# Reading a nanobody interface on a hydrogenase accessory protein

The surface this nanobody covers is built from helices and neighbouring loops, with hydrophobic side chains lying among charged ones. It belongs to a hydrogenase accessory protein from Hyphomicrobiales.

Target sequence: MPPVAAPDLHPLVRRLSEAGAWPSVETLEDAATLDARDHFLFLPSHGKAHLESPDIAVVLPELVKALGGSEAIGIAIAGPKAEAALRETMSLALPAIVVLRAGQPVGAIARMRDWDEYLDKLRALLAAPSAATH

Starting nanobody: QVQLVESGGGMVQPGGSLRLSCAASGFSFSNSYVSWVRRAPGKGPEWVSSILPMVGITLYADSVKGRFTISRDNAKNTLYLQMNSLKPEDTALYYCAKALSLTTPIADDWGQGTQVTVSS

Structure prediction before any mutation:
């Protein structure tokens, strides 16, 4: 029996992503089209409802404010294909935040976390040296 | 040893006001998600309101929106709930919570609660 398509996004996640004009990353290659800022890429758990997804969507803009502001850090949201690919390659529980630099993952934080833990881990990822390759 | 101690409950007539307080200790209050949850007689827990560490973000259940105001004082490690235009349906035991969810009653830690009774 083929699986029935699950609801895509929680309504609050959709509203917040639209209000914030968060770019959608549909495939991993789309991450290279983001502007030059580091990005918090939100993996919202497409097709599997999690009560944590709307919570993370609410805290994302606040984390950006605390960690350098929207001029320094962008927010993007992953489509189902990019989400599945990142979940597989990074062995992530969903929902999650992946930090992107120049279109490449620097690291990730799975699931809803305490505010202090988000700040500590995201600040460390933002400060991490990136591997520049040509 | 997380401690959350609620106060300010009591009996009030419909249309009245109460202000609940919650004294917090044993965790980083200023960096935590904190919420109010209530349990009416014979009912399960109901999320009421949450406040994020950043001052500008507050969330409310539809049943209390416009009547209740959540706030926090990080210097005193205290959470508040200003309840106006109280209705009999607001009668419940009100808990302060170190929240794990911003829109559901799921939490790490709870206080013992303060009783609010709204009756004619």
């Amino acid at each position: 029996m083929p699986p029935v398509a699950a609801p895509d996004l929680h309504p609050l996640v959709r509203r917040l992503s639209e209000a914030g004009a968060w770019p959608s990353v549909e495939t991993l290659e789309d991450a290279a089209t983001l502007d030059a800022r580091d990005h918090f890429l939100f993996l919202p758990s497409h097709g599997k409802a999690h009560l944590e997804s709307p919570d993370i969507a609410v805290v994302l803009p606040e984390l950006v404010k605390a960690l350098g502001g929207s001029e320094a850090i962008g927010i993007a949201i992953a489509g189902p294909k990019a989400e599945a690919a990142l979940r597989e390659t990074m062995s992530l529980a969903l929902p999650a935040i992946v930090v992107l630099r120049a279109g490449q993952p620097v690291g990730a934080i799975a699931r809803m976390r305490d505010w202090d833990e988000y700040l500590d881990k995201l600040r460390a990822l933002l400060a991490a040296p990136s591997a520049a390759t040509h | 040893q997380v401690q959350l101690v609620e106060s300010g409950g009591g009996m009030v007539q419909p249309g009245g006001s109460l202000r609940l307080s919650c004294a917090a200790s044993g965790f980083s209050f200023s960096n935590s998600y904190v919420s109010w949850v209530r349990r009416a007689p014979g009912k399960g827990p109901e999320w009421v309101s949450s406040i994020l560490p950043m001052v500008g973000i507050t969330l409310y259940a539809d049943s209390v929106k416009g009547r209740f105001t959540i706030s926090r004082d990080n210097a005193k490690n205290t959470l508040y709930l200003q309840m106006n235009s109280l209705k009999p349906e607001d009668t419940a035991l009100y808990y302060c919570a170190k929240a794990l969810s911003l829109t559901t009653p799921i939490a790490d830690d709870w206080g013992q609660g303060t009783q609010v009774t709204v009756s004619s």

Numbering runs sequentially along each chain, without an antibody scheme. One stretch of the target presents Asp55, Val58, Val59 and Glu62, and another runs from Met112 to Asp116. The binder's CDR1 loop mainly meets the second stretch, while CDR2 and CDR3 reach both.

All structures and shifts in binding here come from a computational model, and none is measured.

## 1. I57P and L102Q

Together, I57P and L102Q appear to compromise predicted binding. In the starting binder, Ile57 rests against target Glu62, while Leu102 touches target Asp55, Val58 and Met112. The mutant cannot be placed reliably, so its contacts are unknown. Proline may strain CDR2, or glutamine may be too polar for leucine's site.

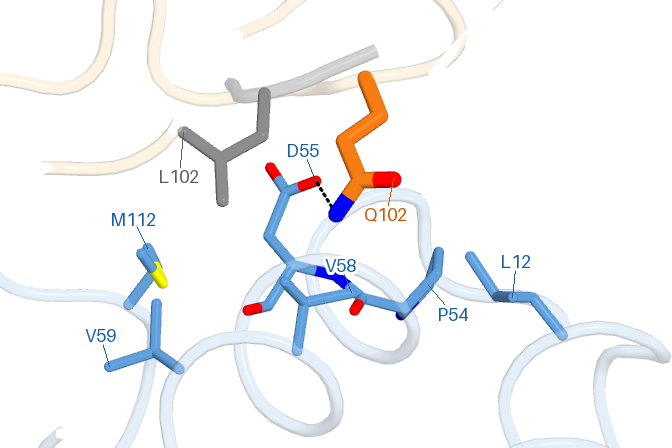
L102Q, with the old side chain gray, the new one orange, and target residues including Asp55, Val58 and Met112 blue. Each close-up shows one of several predicted models, with close polar atoms joined by dashes; the text follows the consensus of the predictions, so the two can differ.

## 2. I57V and T103F

With I57V and T103F, the binder is predicted to bind much more readily. Its Val57 keeps the contact with target Glu62. Where Thr103 only grazes target Asp55, Phe103 lies against Leu12, Pro54, Asp55 and Val58. Binder Leu100 gains contact with target Asp114, while binder Ser101 loses its hydrogen bond to Asp55.

Covering nonpolar surface with an aromatic ring is a plausible explanation, although neither change is tested alone. Both are carried forward.

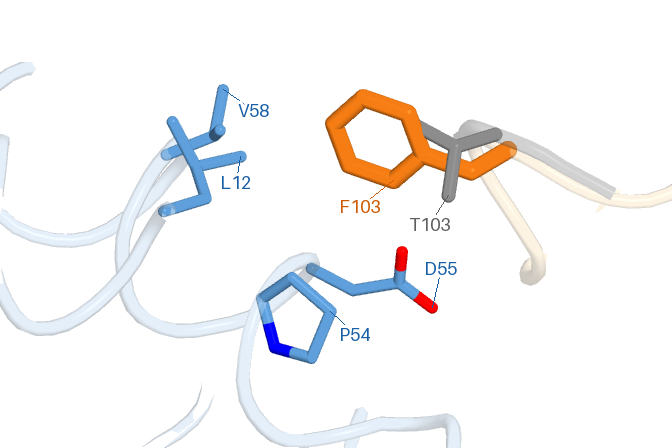
T103F beside target Leu12, Pro54, Asp55 and Val58.

## 3. L100Y

The L100Y mutant, set against the best design so far, is a much weaker binder in the model. Binder Leu100 touches target Arg113 and Asp114, whereas tyrosine keeps only Asp114. The larger, flatter side chain may fit this loop poorly, and contacts gained with target Asp55 and Val58 do not compensate.

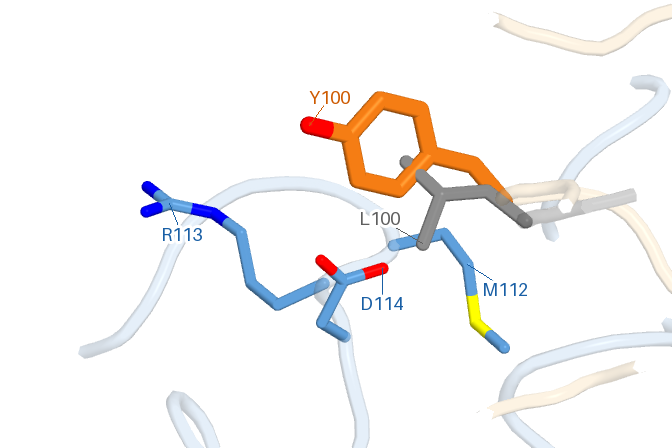
L100Y beside target Met112, Arg113 and Asp114.

## 4. S101R and F103R

The pair S101R and F103R appears to compromise modelled binding severely. Binder Ser101 only brushes target Asp55, but Phe103 covers the patch around target Leu12 and Val58. No dependable structure emerges for the mutant. Arginine might seem a good partner for Asp55, yet placing charge on the adjoining nonpolar surface is probably costly.

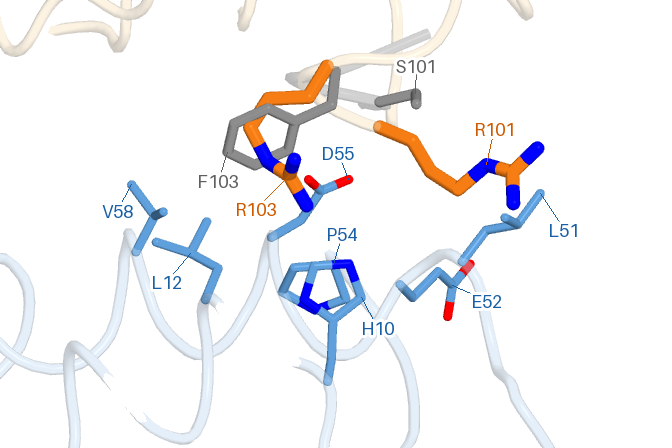
S101R and F103R near target Leu12, Leu51, Pro54, Asp55 and Val58.

## 5. L52V

Carrying L52V, the binder is expected to bind less readily. Its Leu52 sits against target Val58 and Val59, which valine, a carbon shorter, hardly reaches. Both side chains are hydrophobic, so the difference probably lies in length. Leucine stays.

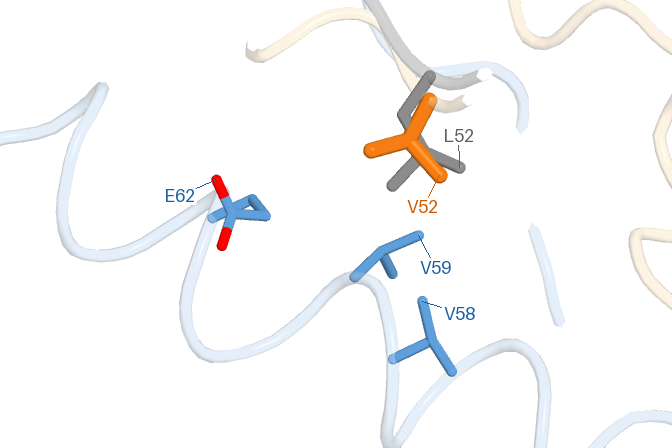
L52V beside target Val58, Val59 and Glu62.

## 6. L59Y and F103M

The mutant with L59Y and F103M is predicted to be far weaker than the best design so far. Binder Leu59 and Phe103 both contact target Val58 beforehand, but the new arrangement is too uncertain to read. Losing the rigid ring at 103, adding bulk at 59, or both could be responsible.

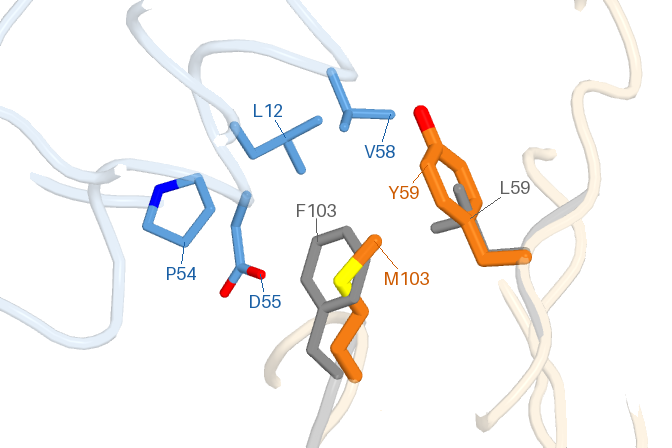
L59Y and F103M, laid onto the earlier design's pose, with target Leu12, Pro54, Asp55 and Val58.

## 7. M54S and G56D

In the model, M54S and G56D appear to boost binding. Binder Met54 leans on target Trp115, whereas Ser54 forms a hydrogen bond with target Glu62, a natural pairing of hydroxyl and carboxylate. Binder position 56 has no consistent contact before or after, and binder Leu102 gains one with target Val58. The new hydrogen bond may help, but the two changes cannot be separated. Both are kept.

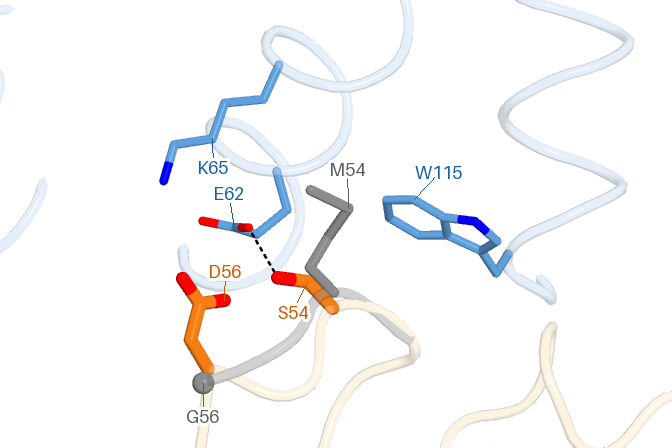
M54S and G56D with target Glu62, Lys65 and Trp115.

## 8. V55G

With V55G, the binder is now predicted to bind more readily. Neither valine nor glycine makes lasting contact with the target, so contacts do not explain the gain. Glycine allows backbone angles that valine disfavors, which might relax CDR2. The change is carried forward.

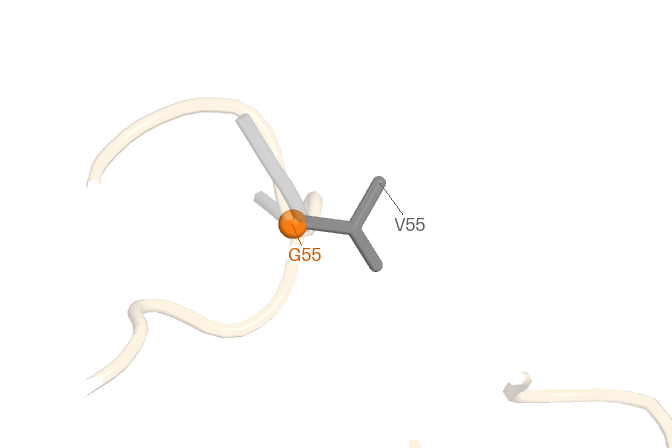
V55G, with no target residue near enough to be drawn.

## 9. F103R

Set against the best design so far, F103R gives a much weaker predicted binder. Phenylalanine's close fit against target Leu12, Pro54, Asp55 and Val58 gives way to glancing contacts with His10, Leu12, Pro54 and Asp55. Binder Ser101 regains its hydrogen bond to Asp55 without making up the loss. This single change suggests that the patch prefers a hydrophobic ring to a flexible, charged chain.

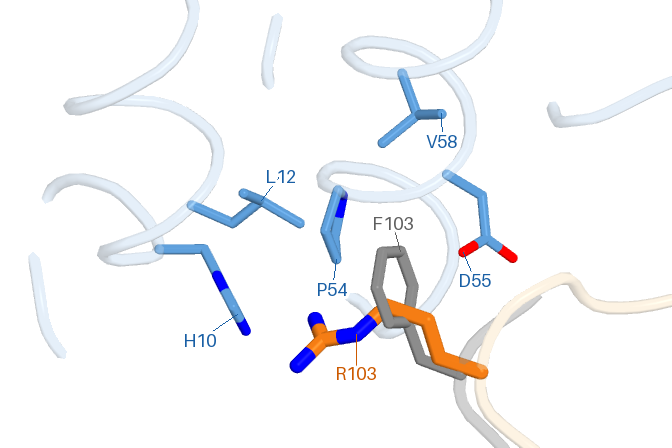
F103R beside target His10, Leu12, Pro54, Asp55 and Val58.

## 10. F103E and I106R

Combined, F103E and I106R appear to compromise computed binding heavily. Binder Glu103 gives up the ring's contacts and brings a negative charge near target Asp55, where repulsion is likely. Binder Arg106 merely skims target Glu52, replacing an isoleucine that has no stable contact in this background.

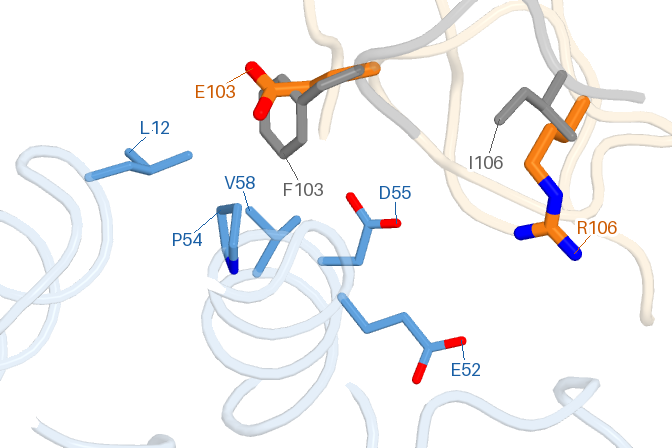
F103E and I106R with target Leu12, Glu52, Pro54, Asp55 and Val58.

## 11. P53R

After P53R, the binder is expected to bind far less readily. Its Pro53 rests on target Trp115, and the arginine mutant has no trustworthy placement. Proline often stacks well on aromatic rings and also restrains its own loop, so arginine may sacrifice both fit and shape.

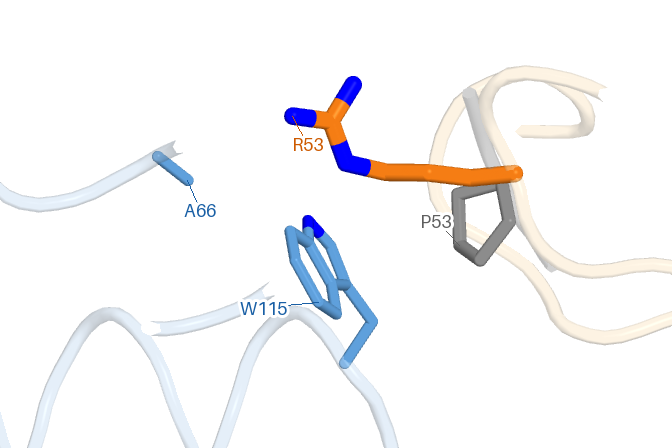
P53R near target Ala66 and Trp115.

## 12. Y33N and P53V

The mutant with Y33N and P53V is modelled as much weaker than the best design so far. Binder Tyr33 contacts target Val59, Met112, Asp114 and Trp115 and hydrogen-bonds to the backbone of Arg113. Asparagine scarcely reaches Val59 and Met112. Binder Val53 still meets target Trp115, but binder Asn31 and Leu102 lose their contacts with Trp115 and Met112, respectively. The missing ring is a likely cause, though valine may contribute.

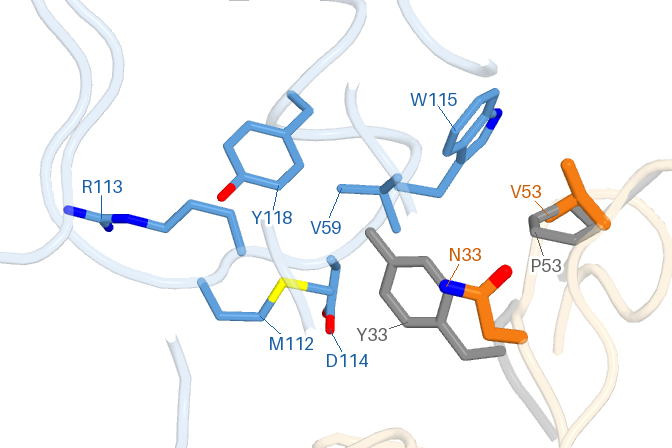
Y33N and P53V with target Val59, Met112, Arg113, Asp114 and Trp115.

## 13. L59F and S101N

The changes L59F and S101N appear to weaken predicted binding. Binder Phe59 keeps leucine's contact with target Val58. Binder Asn101 reaches further than serine, touching target Leu51 and hydrogen-bonding to Asp55. However, binder Leu52 and Leu102 both lose contact with Val58, and this lost packing may outweigh the additions.

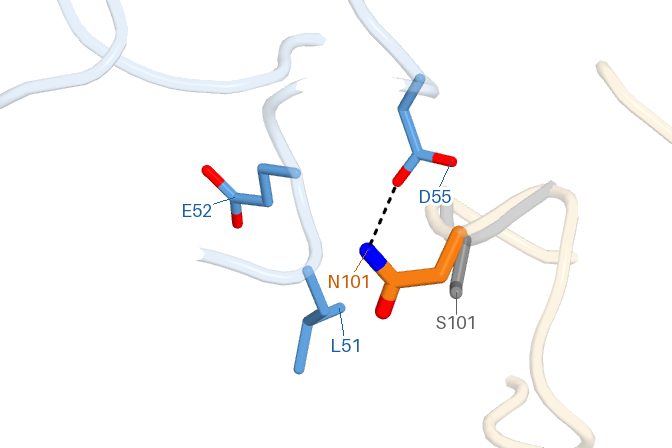
S101N beside target Leu51, Glu52 and Asp55.

## 14. Y33F and V57N

With Y33F and V57N, the binder is computed to bind much less readily. Its Phe33 preserves the ring contacts but lacks the hydroxyl to bond with the backbone of target Arg113. Binder Asn57, like valine, lies against target Glu62, and binder Asn31 gains a hydrogen bond to target Asp116. The missing backbone bond is the visible loss, but polarity at 57 may also matter.

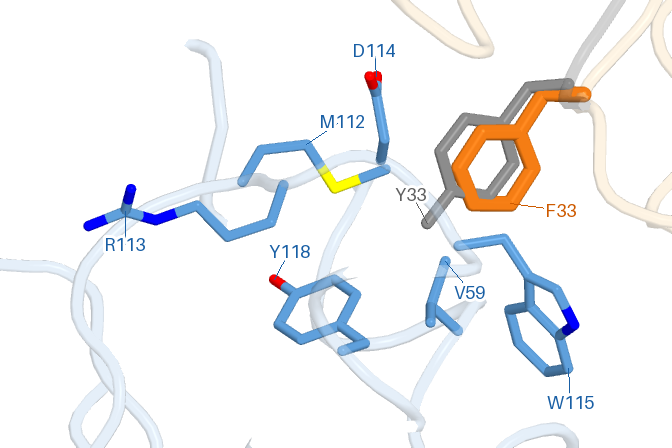
Y33F among target Val59, Met112, Arg113, Asp114 and Trp115.

## 15. N31S and Y33F

Compared with the best design so far, the mutant with N31S and Y33F is a weaker predicted binder. Its Ser31 trades asparagine's packing against target Trp115 and Asp116 for a hydrogen bond to Asp116. Binder Phe33 again lacks the bond to target Arg113. The decline in both Y33F mutants suggests that the hydroxyl is useful, although neither isolates it.

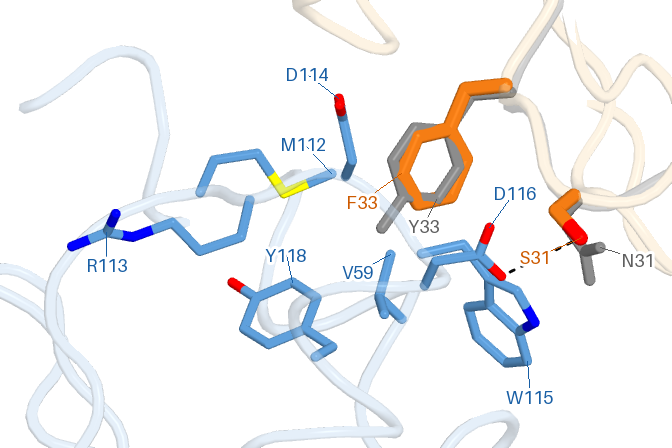
N31S and Y33F with target Val59, Met112, Arg113, Trp115 and Asp116.

## 16. P53A and G55V

Together, P53A and G55V appear to compromise modelled binding sharply. Binder Ala53 loses proline's contact with target Trp115, which the restored Val55 only brushes. Nearby, binder Leu52 exchanges target Val58 for Trp115, binder Asn31 loses Trp115, and binder Ser54 loses its bond to target Glu62. CDR2 seems to shift. Since G55V undoes a favorable change, alanine may not account for the whole effect.

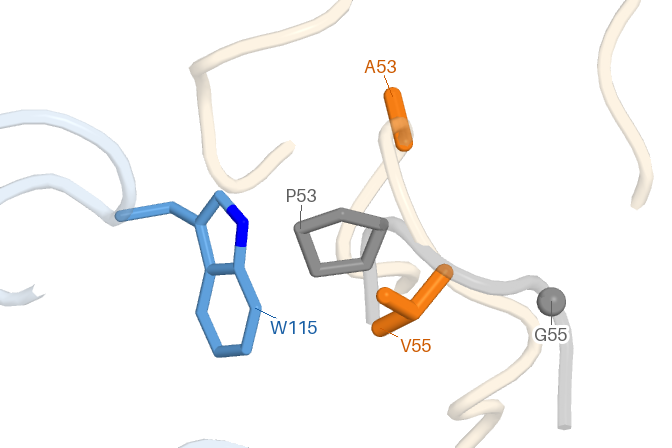
P53A and G55V beside target Trp115.

## 17. L102H and T104Y

Carrying L102H and T104Y, the binder is predicted to bind far less readily. Its Leu102 holds target Asp55 through a backbone hydrogen bond while covering Val58 and Met112. Histidine bonds to Asp55 and touches target Pro54, but leaves those hydrophobic partners. Binder Tyr104 loses threonine's faint contact with target Leu51.

Binder Phe103 also loses target Leu12 and Pro54, and binder Ser54 its bond to target Glu62, suggesting a disturbance that spreads across the interface.

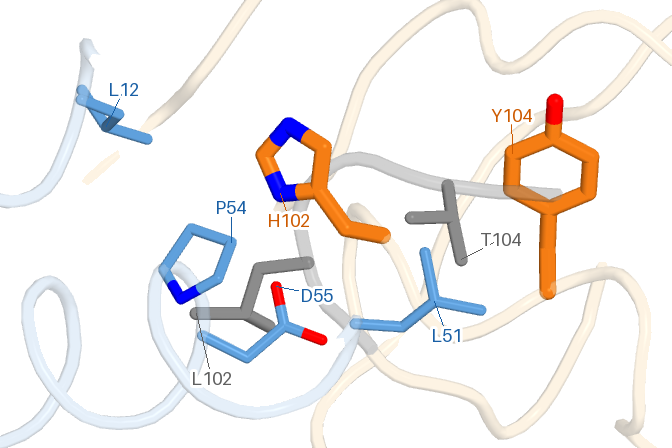
L102H and T104Y, with the old binder laid onto the new pose, near target Leu12, Leu51, Pro54 and Asp55.

## What the target wants from a binder

The best design overall is mutant 8, which carries M54S, V55G, G56D, I57V and T103F. Its predicted binding is far better than that of the starting nanobody, and its interface is modelled with confidence.

Final nanobody: QVQLVESGGGMVQPGGSLRLSCAASGFSFSNSYVSWVRRAPGKGPEWVSSILPSGDVTLYADSVKGRFTISRDNAKNTLYLQMNSLKPEDTALYYCAKALSLFTPIADDWGQGTQVTVSS

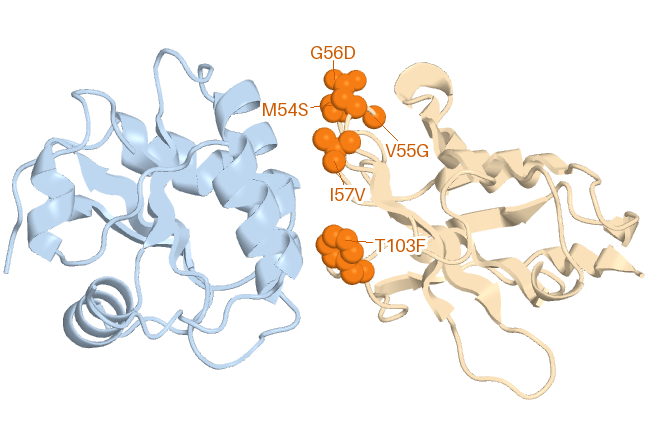
The whole final complex, with the target pale blue, the binder pale orange, and side chains that differ from the start as orange spheres.

In CDR3, the predictions favor hydrophobic side chains: phenylalanine at 103 over target Leu12, Pro54 and Val58, leucine at 102 against target Val58 and Met112, and leucine at 100 along target Arg113 and Asp114. In CDR1, they favor tyrosine at 33, which combines broad ring contacts with a hydrogen bond to the target's backbone.

In CDR2, they favor leucine's reach at 52, proline at 53 against target Trp115, and glycine at 55. Binder Ser54 and Asp56 are favored as a pair. In the final model, the serine bonds to target Glu62 and the aspartate forms a salt bridge with target Lys65.

The predictions argue against charge at binder position 103, tyrosine at 100, a shorter side chain at 52 and replacement of the proline at 53. They also give little reason to trade hydrophobic packing for an extra hydrogen bond to target Asp55, since several mutants gain that bond and are still predicted to bind more weakly.